Edits to a nanobody designed against a Paraburkholderia tail completion protein

The target was a Paraburkholderia tail completion protein, possibly a single domain of it: MNINPTLSTIENILQYVTNPALGQPTNPDQVAVTEPQPYDPATLGFFLGTGLNLDGESSNTQIIVYLRPPLEDVAQDGVNQVLIYERQPLSDMAGVGETVAVNSQMSVTEMLQAIAGALDVVDDAIAFVTPPEGQPASVQVDAYQSPLYLPGAVTITLNWT

The starting binder was a 125-residue nanobody (VHH): EVQLVESGGGLVEAGGSLRLSCVASGLTFSLYAMAWFRQVPGQEREFVSHISSSDGSTYYADSVKGRFTISRDNAKNAMYLQMNELKPDDTAVYYCAASLPYVKGGQNPEEYDFWGQGTQVTVSS

Predicted starting complex, target first:
Amino acid sequence: MNINPTLSTIENILQYVTNPALGQPTNPDQVAVTEPQPYDPATLGFFLGTGLNLDGESSNTQIIVYLRPPLEDVAQDGVNQVLIYERQPLSDMAGVGETVAVNSQMSVTEMLQAIAGALDVVDDAIAFVTPPEGQPASVQVDAYQSPLYLPGAVTITLNWT
Amino acid sequence: EVQLVESGGGLVEAGGSLRLSCVASGLTFSLYAMAWFRQVPGQEREFVSHISSSDGSTYYADSVKGRFTISRDNAKNAMYLQMNELKPDDTAVYYCAASLPYVKGGQNPEEYDFWGQGTQVTVSS
């Protein structure tokens, strides 16, 4: 899956939705996505056999895009879209070794946005492991259960100016 | 029909322990993030704890960190809340909730699609 870091997480995902039951165009305010699951045909049989596979053999992730609120269990097929694709960890991002300029006038949110910009990642897909206090030399960020990136904390070196 | 049924509530003395259970039916349990919320009459529902579906990561409200432990057993379609060192301020109706959406932190009740009926926990001084 090709990620556009200027779009939100949901906007990135909706570029790949093809099921007309989710709307044409799909309204991001009317849908949600499941927590990402490992791609494993043996565990989720009827999802794995009916999904749109974007990345073929390199796929490691599956999600369901569904209308909210759900009327019943979304694992019951009908009006949803299964997407199967490859996620990469934050540690694979080209900017992971770069020092990020910050200053004491920045909010925690502004610091996170600066870090996301340096990593070239979607800013709503990452969070601090521990919100920064004072002027630390480094921080950790993680994607957690993001549908866009694999979980795994990365250490970001800060340059306080 | 999706049903979440809580159990394990009751009356307990301060400093005591309780274990709450939530059993789910009518859903593919392993896909759902699960949470506990609590409510005192006349107040909004308060987040207690959350456990993710994918890797079992846990989150706790500051007021319960170190005293409460959330866990899940996907084979039993069940979630649990072990509550230790109970205080009178923990007195509330405890609700089980389930969410499919990706949610960062899972603390907002509007993020949850399915709810149980609640179980009363009363902590006497």
């Amino acid at each position: 899956m090709n990620i556009n870091p200027t779009l939100s997480t949901i906007e990135n995902i909706l570029q790949y939705v093809t099921n007309p039951a989710l709307g044409q165009p799909t309204n991001p305010d009317q849908v949600a996505v499941t927590e990402p699951q490992p791609y494993d045909p043996a565990t989720l049989g009827f999802f794995l056999g009916t999904g749109l596979n974007l990345d073929g053999e390199s796929s490691n992730t599956q999600i369901i895009v569904y209308l909210r609120p759900p009327l019943e269990d979304v694992a019951q097929d009908g009006v949803n879209q299964v997407l199967i694709y490859e996620r990469q960890p934050l540690s694979d991002m080209a900017g992971v070794g770069e020092t990020v300029a910050v200053n004491s006038q920045m909010s925690v949110t502004e610091m996170l946005q600066a870090i996301a910009g340096a990593l070239d990642v979607v800013d709503d897909a990452i969070a601090f492991v521990t919100p920064p206090e004072g002027q630390p030399a480094s921080v950790q960020v993680d994607a957690y259960q993001s549908p866009l990136y694999l979980p795994g904390a990365v250490t970001i070196t800060l340059n306080w100016t | 029909e999706v049903q979440l049924v809580e159990s394990g509530g009751g009356l307990v003395e301060a400093g005591g322990s309780l274990r709450l259970s939530c059993v789910a039916s009518g859903l593919t349990f392993s896909l759902y993030a699960m949470a506990w919320f609590r409510q005192v009459p006349g107040q909004e529902r308060e987040f207690v704890s959350h456990i993710s579906s994918s890797d079992g990561s846990t989150y706790y409200a500051d007021s319960v960190k170190g005293r409460f432990t959330i866990s899940r057993d996907n084979a039993k379609n069940a979630m649990y809340l072990q509550m230790n060192e109970l205080k009178p301020d923990d007195t509330a109706v405890y609700y089980c909730a389930a969410s499919l959406p990706y949610v960062k932190g899972g603390q907002n009740p509007e993020e949850y699609d399915f709810w149980g009926q609640g179980t009363q926990v009363t902590v006497s001084s």

The site on the target comprised strand residues V33, I64 and Y66, helical residues V74 and A75, and loops including T34 to Q37, R68 to D73, Y144 and Q145. At the start, the binder's CDR1 lay against target D73, CDR2 met target E35, Q37 and Q145, and CDR3 reached across target V33, Y66, R68 and P70. Numbering is sequential along each chain and follows no antibody scheme.

All structures and binding outcomes were predicted computationally, not measured. Every edit was to the binder, and each design was built on and compared with the baseline, the best design up to that point.

Design 1. L27R/L100W was less likely to bind, by the model. In the baseline, L27 in CDR1 rested against target D73, while L100 in CDR3 packed on target T34, Y66 and V74 and formed a main-chain hydrogen bond with E35. The variant had no reliable pose. Tryptophan may have been too bulky for the leucine's place, but the effects of the two edits could not be separated.

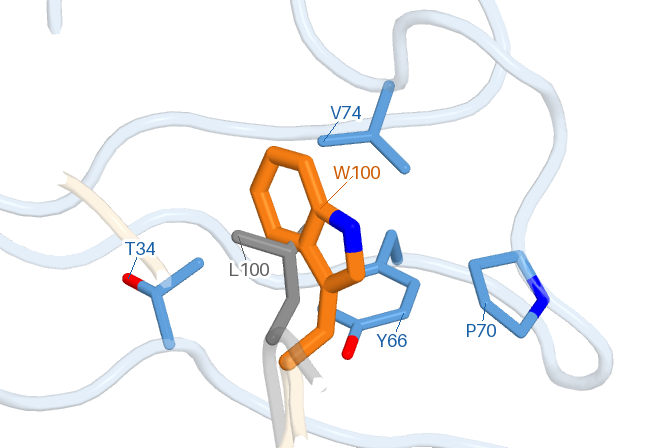
L100W beside target T34, Y66, P70 and V74, with the old side chain in gray, the new one in orange and target residues in blue. Dashes in these pictures mark polar contacts in a single prediction; the text follows the consensus of the predictions, so the two can differ.

Design 2. L27H/S54L was strongly disfavored by the calculation. Besides changing the leucine next to target D73, it replaced a CDR2 serine that had hydrogen-bonded to target E35 through its backbone and also to Q145. A leucine side chain cannot hydrogen-bond and may have suited this polar patch poorly. The model could not place the binder with confidence, and either edit may have been responsible.

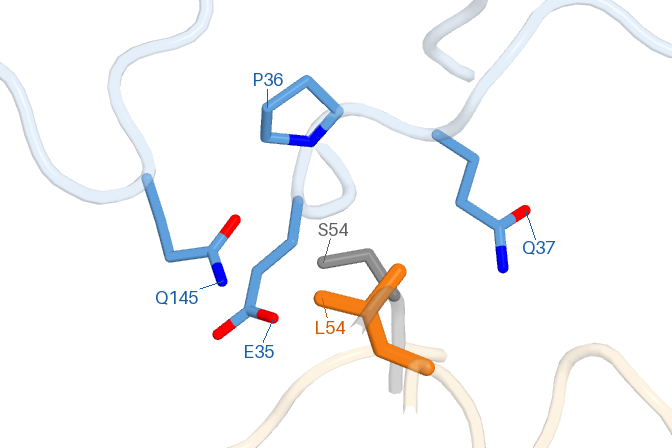
S54L with target E35, P36, Q37 and Q145.

Design 3. Y32G gave a much poorer predicted binder. The CDR1 tyrosine had hydrogen-bonded to target D73, and no dependable pose was found without it. Glycine removes both the ring and its hydroxyl and loosens the backbone, so the cost may have come from loop shape as well as lost contact.

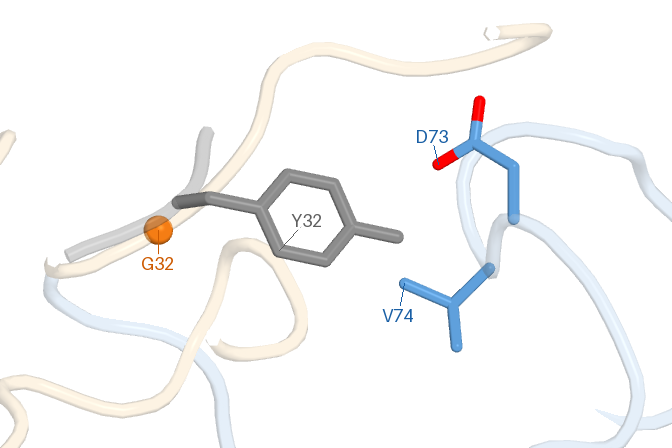
Y32G laid onto the baseline pose, with target D73 and V74.

Design 4. L100P/F114W was favored by the calculation and became the baseline. P100 kept the leucine's packing on target Y66 and V74, but not the contact with T34 or the main-chain bond to E35. Later in CDR3, W114 covered target P70 as phenylalanine had and also reached E72. Binder Y32 gained a hydrogen bond to the backbone of target V74, while binder S54 and K104 each lost a bond. Proline may have stiffened CDR3 in a useful shape, although this design alone could not assign the gain.

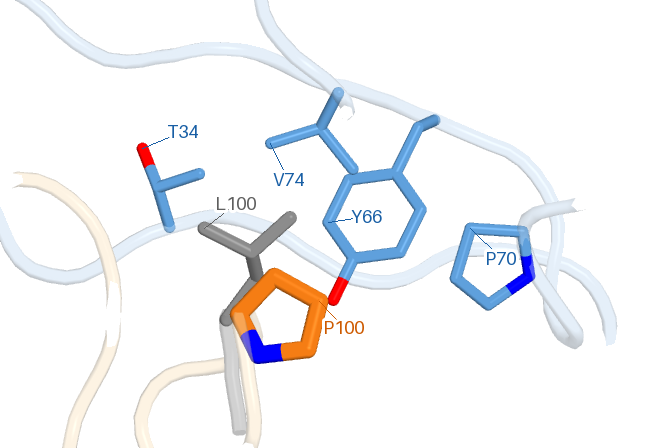
L100P with target T34, Y66, P70 and V74.

Design 5. P101A was much more likely to bind, by the model, and was carried forward. P101 in CDR3 had packed against target Y66, whereas A101 hydrogen-bonded to it through the backbone. Binder S54 and K104 recovered their bonds to target Q145 and the D124 backbone, and the backbone of binder E111 bonded to target R68. Alanine has the amide hydrogen that proline lacks, and it probably also relieved the constraint of consecutive prolines.

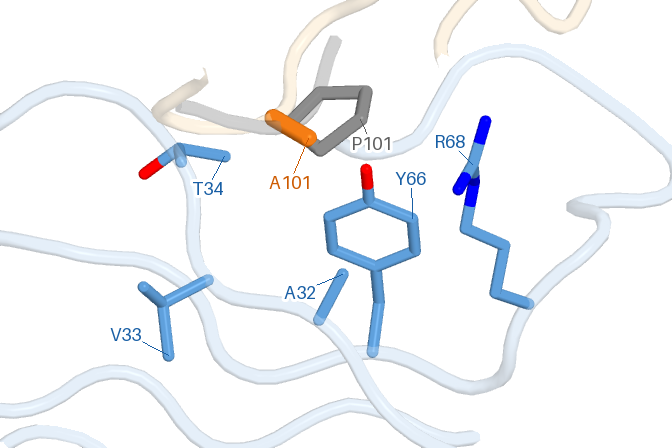
P101A with target A32, V33, T34, Y66 and R68.

Design 6. Y32N made a poorer predicted binder. The tyrosine had hydrogen-bonded to target D73 and the V74 backbone and packed on V74, but asparagine made no lasting contact. The pose shifted, and binder L27 and T28 lost their hold on target D73 despite new packing elsewhere. Together with Y32G, this suggested that CDR1 relied on the tyrosine's reach and bulk, which a short polar group could not supply.

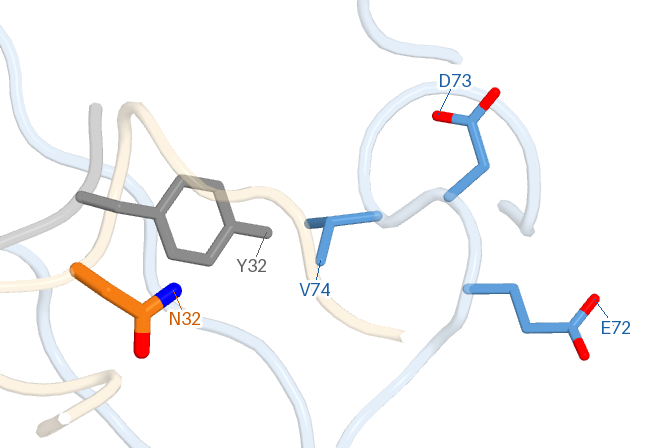
Y32N with target E72, D73 and V74.

Design 7. The calculation strongly disfavored Y32E/Y102W, and no trustworthy pose emerged. Y102 in CDR3 had paired its backbone with target V33 and packed on E35 and Q145 to P147. At binder position 32, glutamate would have put a negative charge near target D73 in place of a hydrogen-bond donor. That was a plausible cause, but the tryptophan's share was unknown.

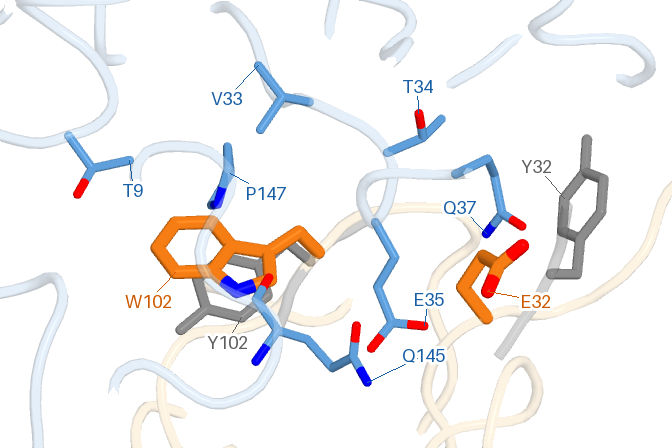
Y32E/Y102W, shown with target T9, V33, T34, E35, Q37, Q145 and P147.

Design 8. T28H left the binder about as likely to bind, by the model, and was not kept. Histidine retained this CDR1 position's backbone hydrogen bond to target D73, but exchanged the threonine's side-chain bond for packing on target F46 and A75. Binder Y32 and W114 lost packing on target V74 and L71, respectively. The gains and losses apparently balanced.

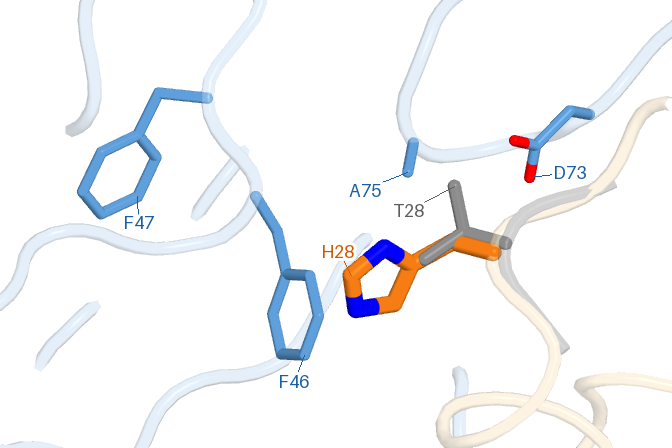
T28H with target F46, F47, D73 and A75.

Design 9. S52K was neither favored nor disfavored by the calculation, so the baseline stood. The CDR2 serine had only grazed target E35, whereas lysine packed against it and formed a salt bridge. The bridge may have done no more than repay the cost of desolvating the charges and fixing a flexible side chain.

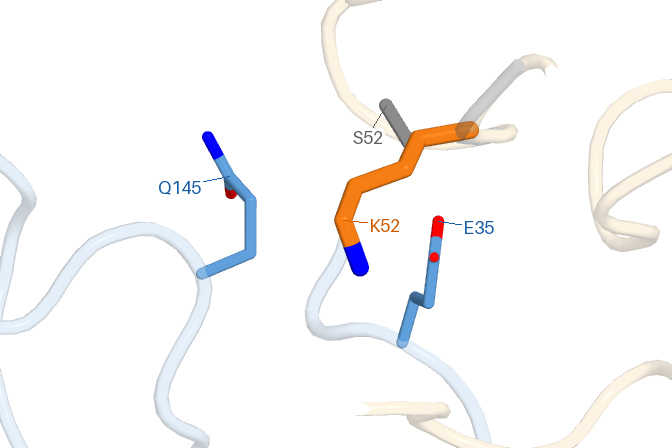
S52K with target E35 and Q145.

Design 10. W114F, a return to the starting residue, was a better predicted binder and became the baseline. Phenylalanine packed on target P70, L71 and E72 just as tryptophan had, so the larger ring seemed unnecessary. Binder V2, in the framework, gained packing on target E72, and binder S54 on target E35. However, binder D55 moved near the like-charged E35, and binder A101 and Y102 lost their backbone bonds to target Y66 and V33. These mixed changes did not clearly explain the improvement.

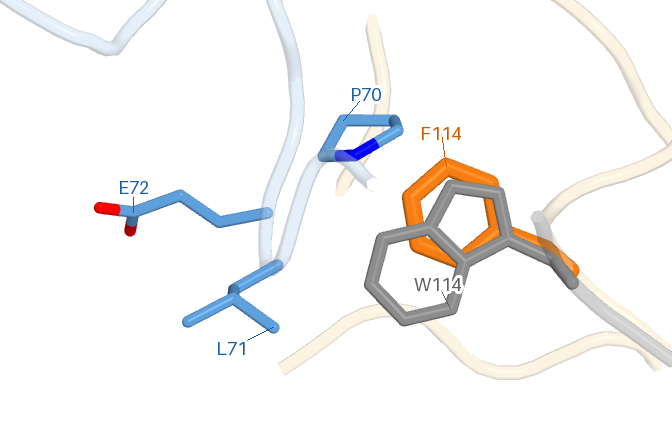
W114F with target P70, L71 and E72.

Design 11. T28N/Y102M was far less likely to bind, by the model. N28 kept only the backbone bond to target D73. Y102 had packed on target E35, Y144 and Q145, but methionine reached only Q145, and binder K104 lost contact with target Y144. A flexible chain probably covered this surface less well than a flat ring, although the edit at position 28 may also have contributed.

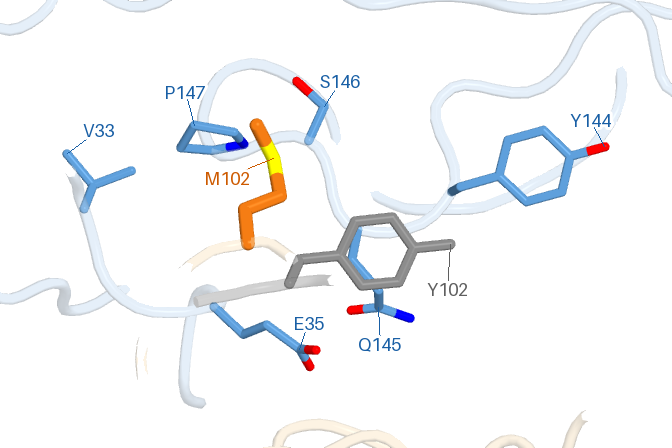
Y102M with target V33, E35 and Y144 to P147.

Design 12. S53Y was disfavored by the calculation. The CDR2 serine had hydrogen-bonded to the side chains of target E35 and Q37. Tyrosine packed on both instead, and its hydrogen bonds to E35 involved backbone atoms. Binder L31 and V2 lost packing on target Q37 and E72, respectively, though some CDR3 backbone bonds returned. A small hydroxyl side chain appeared to suit these polar partners better than a large ring.

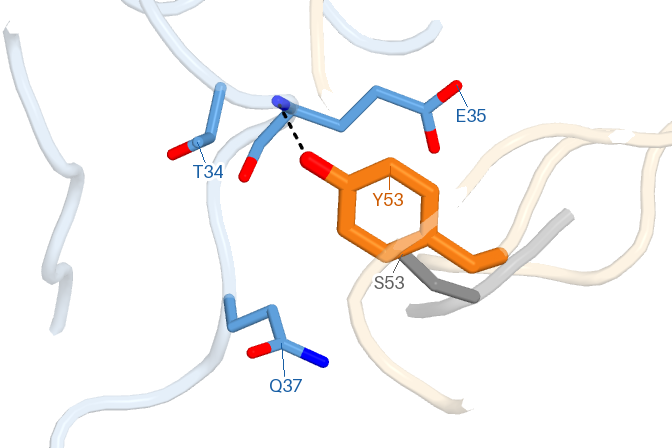
S53Y with target T34, E35 and Q37.

Design 13. Y102G/D113E was a far poorer predicted binder and could not be placed reliably. Glycine removed the ring that had lain on target E35, Y144 and Q145. D113 in CDR3 had formed a salt bridge with target R68 and packed on P70, and glutamate preserved its charge while lengthening the side chain. Losing the ring was the more drastic change, but neither edit was tested alone.

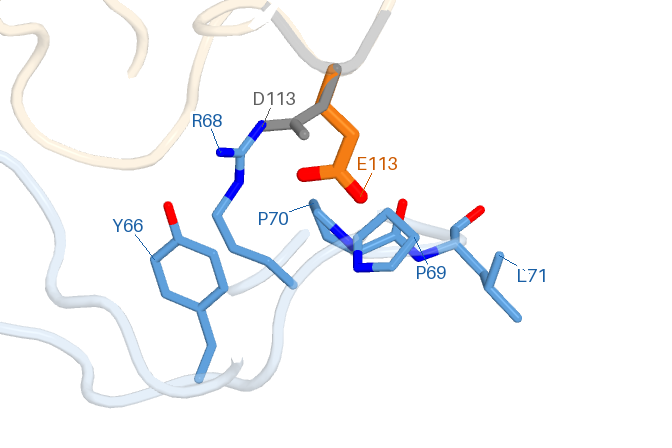
D113E laid onto the baseline pose, with target Y66 and R68 to L71.

Design 14. P100L/Y102W was heavily disfavored by the calculation. By this stage P100 made a main-chain hydrogen bond with target E35, which leucine lost while adding packing on T34. W102 spread over target T9, V33, E35 and Q145 to P147 and bonded to the backbones of V33 and Q145. Meanwhile, binder Y32 and S54 lost their bonds to target V74 and Q145, respectively. Broader contact at position 102 did not make up for the changes elsewhere.

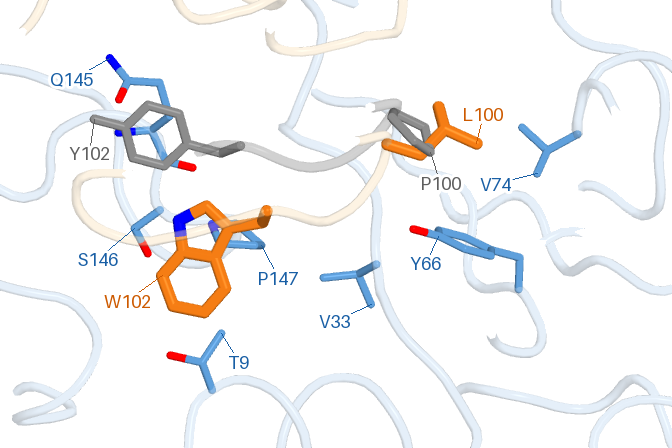
P100L/Y102W with target T9, V33, Y66, V74 and Q145 to P147.

Design 15. P100L alone was much less likely to bind, by the model. Leucine packed on target T34, Y66 and V74, but the main-chain bond to E35 disappeared, as did the bond from binder Y32 to target V74. This edit was therefore enough to cause a large decline without W102. Since leucine had bonded to E35 in the starting design, proline's advantage probably lay in shaping the loop more than in that one bond.

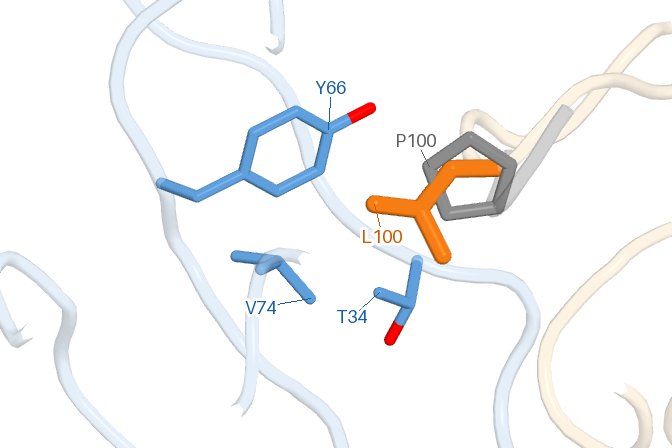
P100L with target T34, Y66 and V74.

Design 16. L27T/S54D produced a much poorer predicted binder. The shorter T27 scarcely reached target D73. D54 kept a hydrogen bond to target Q145 but lost all the serine's contacts with E35, and binder Y102 and K104 came away from target Y144. Repulsion between the new aspartate and target E35 was a likely contributor, though it could not be separated from the loss of L27.

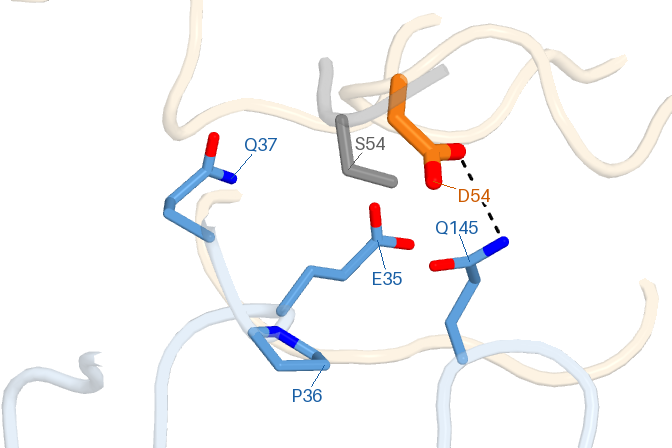
S54D with target E35, P36, Q37 and Q145.

Design 17. By the model, P100L/K104L was far less likely to bind. L104 in CDR3 kept the lysine's packing on target Y144 and added A127. L100 packed more widely than proline but again lacked the bond to target E35, while binder L27 and Y32 lost contact with target D73. Because P100L was strongly disfavored alone, the result showed only that K104L did not rescue it.

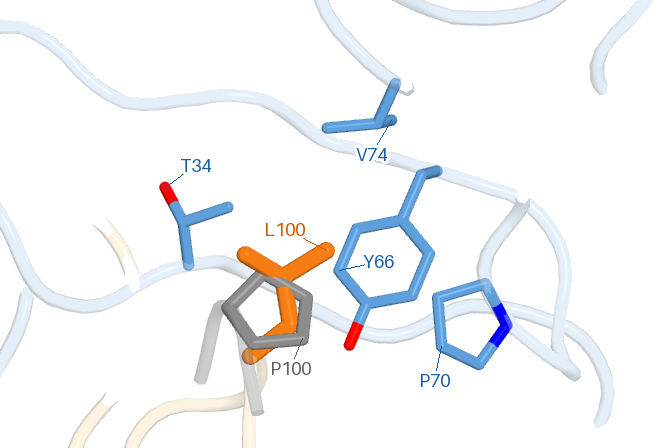
P100L with target T34, Y66, P70 and V74.

Design 18. A101R/Y102K was disfavored by the calculation. A101 had only lightly touched target V33 to E35 and Y66, whereas arginine lay against target R68, bringing positive charges together. K102 kept the contact with target Q145 but lost the tyrosine's packing on E35 and Y144. Charge repulsion and reduced packing could each have contributed.

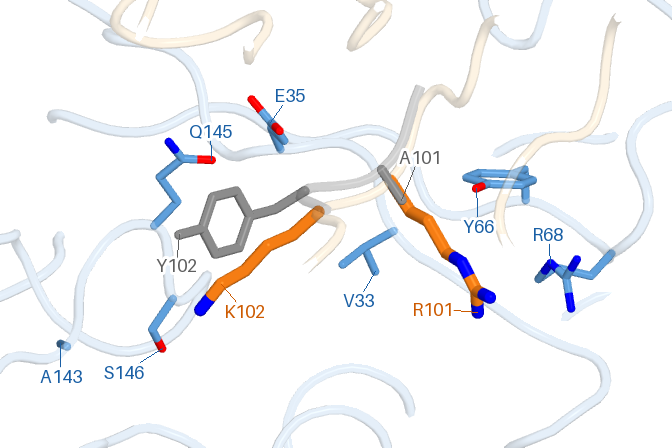
A101R/Y102K with target V33, E35, Y66, R68, A143, Q145 and S146.

The best design overall was design 10, a far better predicted binder than the start, with a confidently modelled interface. Since F114W had been reversed, it differed from the start only by L100P/P101A.

Its sequence was: EVQLVESGGGLVEAGGSLRLSCVASGLTFSLYAMAWFRQVPGQEREFVSHISSSDGSTYYADSVKGRFTISRDNAKNAMYLQMNELKPDDTAVYYCAASPAYVKGGQNPEEYDFWGQGTQVTVSS

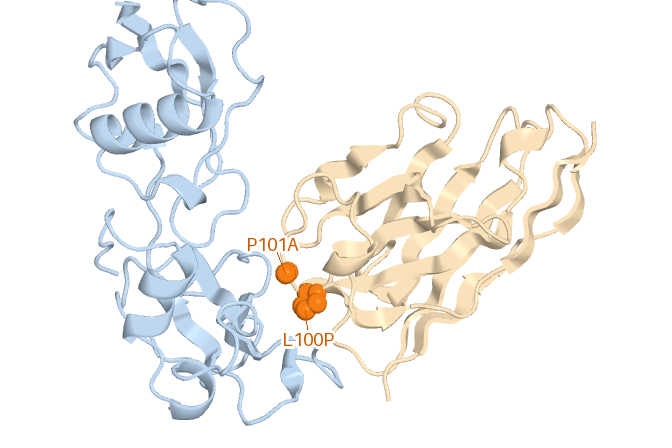
The final complex, with the target in pale blue, the binder in pale orange and the side chains that differ from the start as orange spheres.

For this target, the predictions favored a CDR3 with proline at binder position 100, against target Y66 and V74, followed by a small alanine at 101. They also favored tyrosine at binder position 32, bonding to target D73 and V74, serine at 53 beside target E35 and Q37, and phenylalanine over tryptophan at 114, on target P70 to E72. Binder L27, S54, Y102 and D113 also carried the modelled interface, supplying packing on target D73, a small hydroxyl near E35 and Q145, a ring over Y144 and Q145, and a charge opposite R68, respectively. The case for keeping these was weaker, because they were only changed in paired edits.

The predictions argued against shortening binder Y32, placing a bulky ring at 53 or restoring leucine at 100 and, less directly, against like charges near target E35, D73 or R68. New contacts alone, whether packing at binder position 28 or a salt bridge at 52, brought no predicted gain.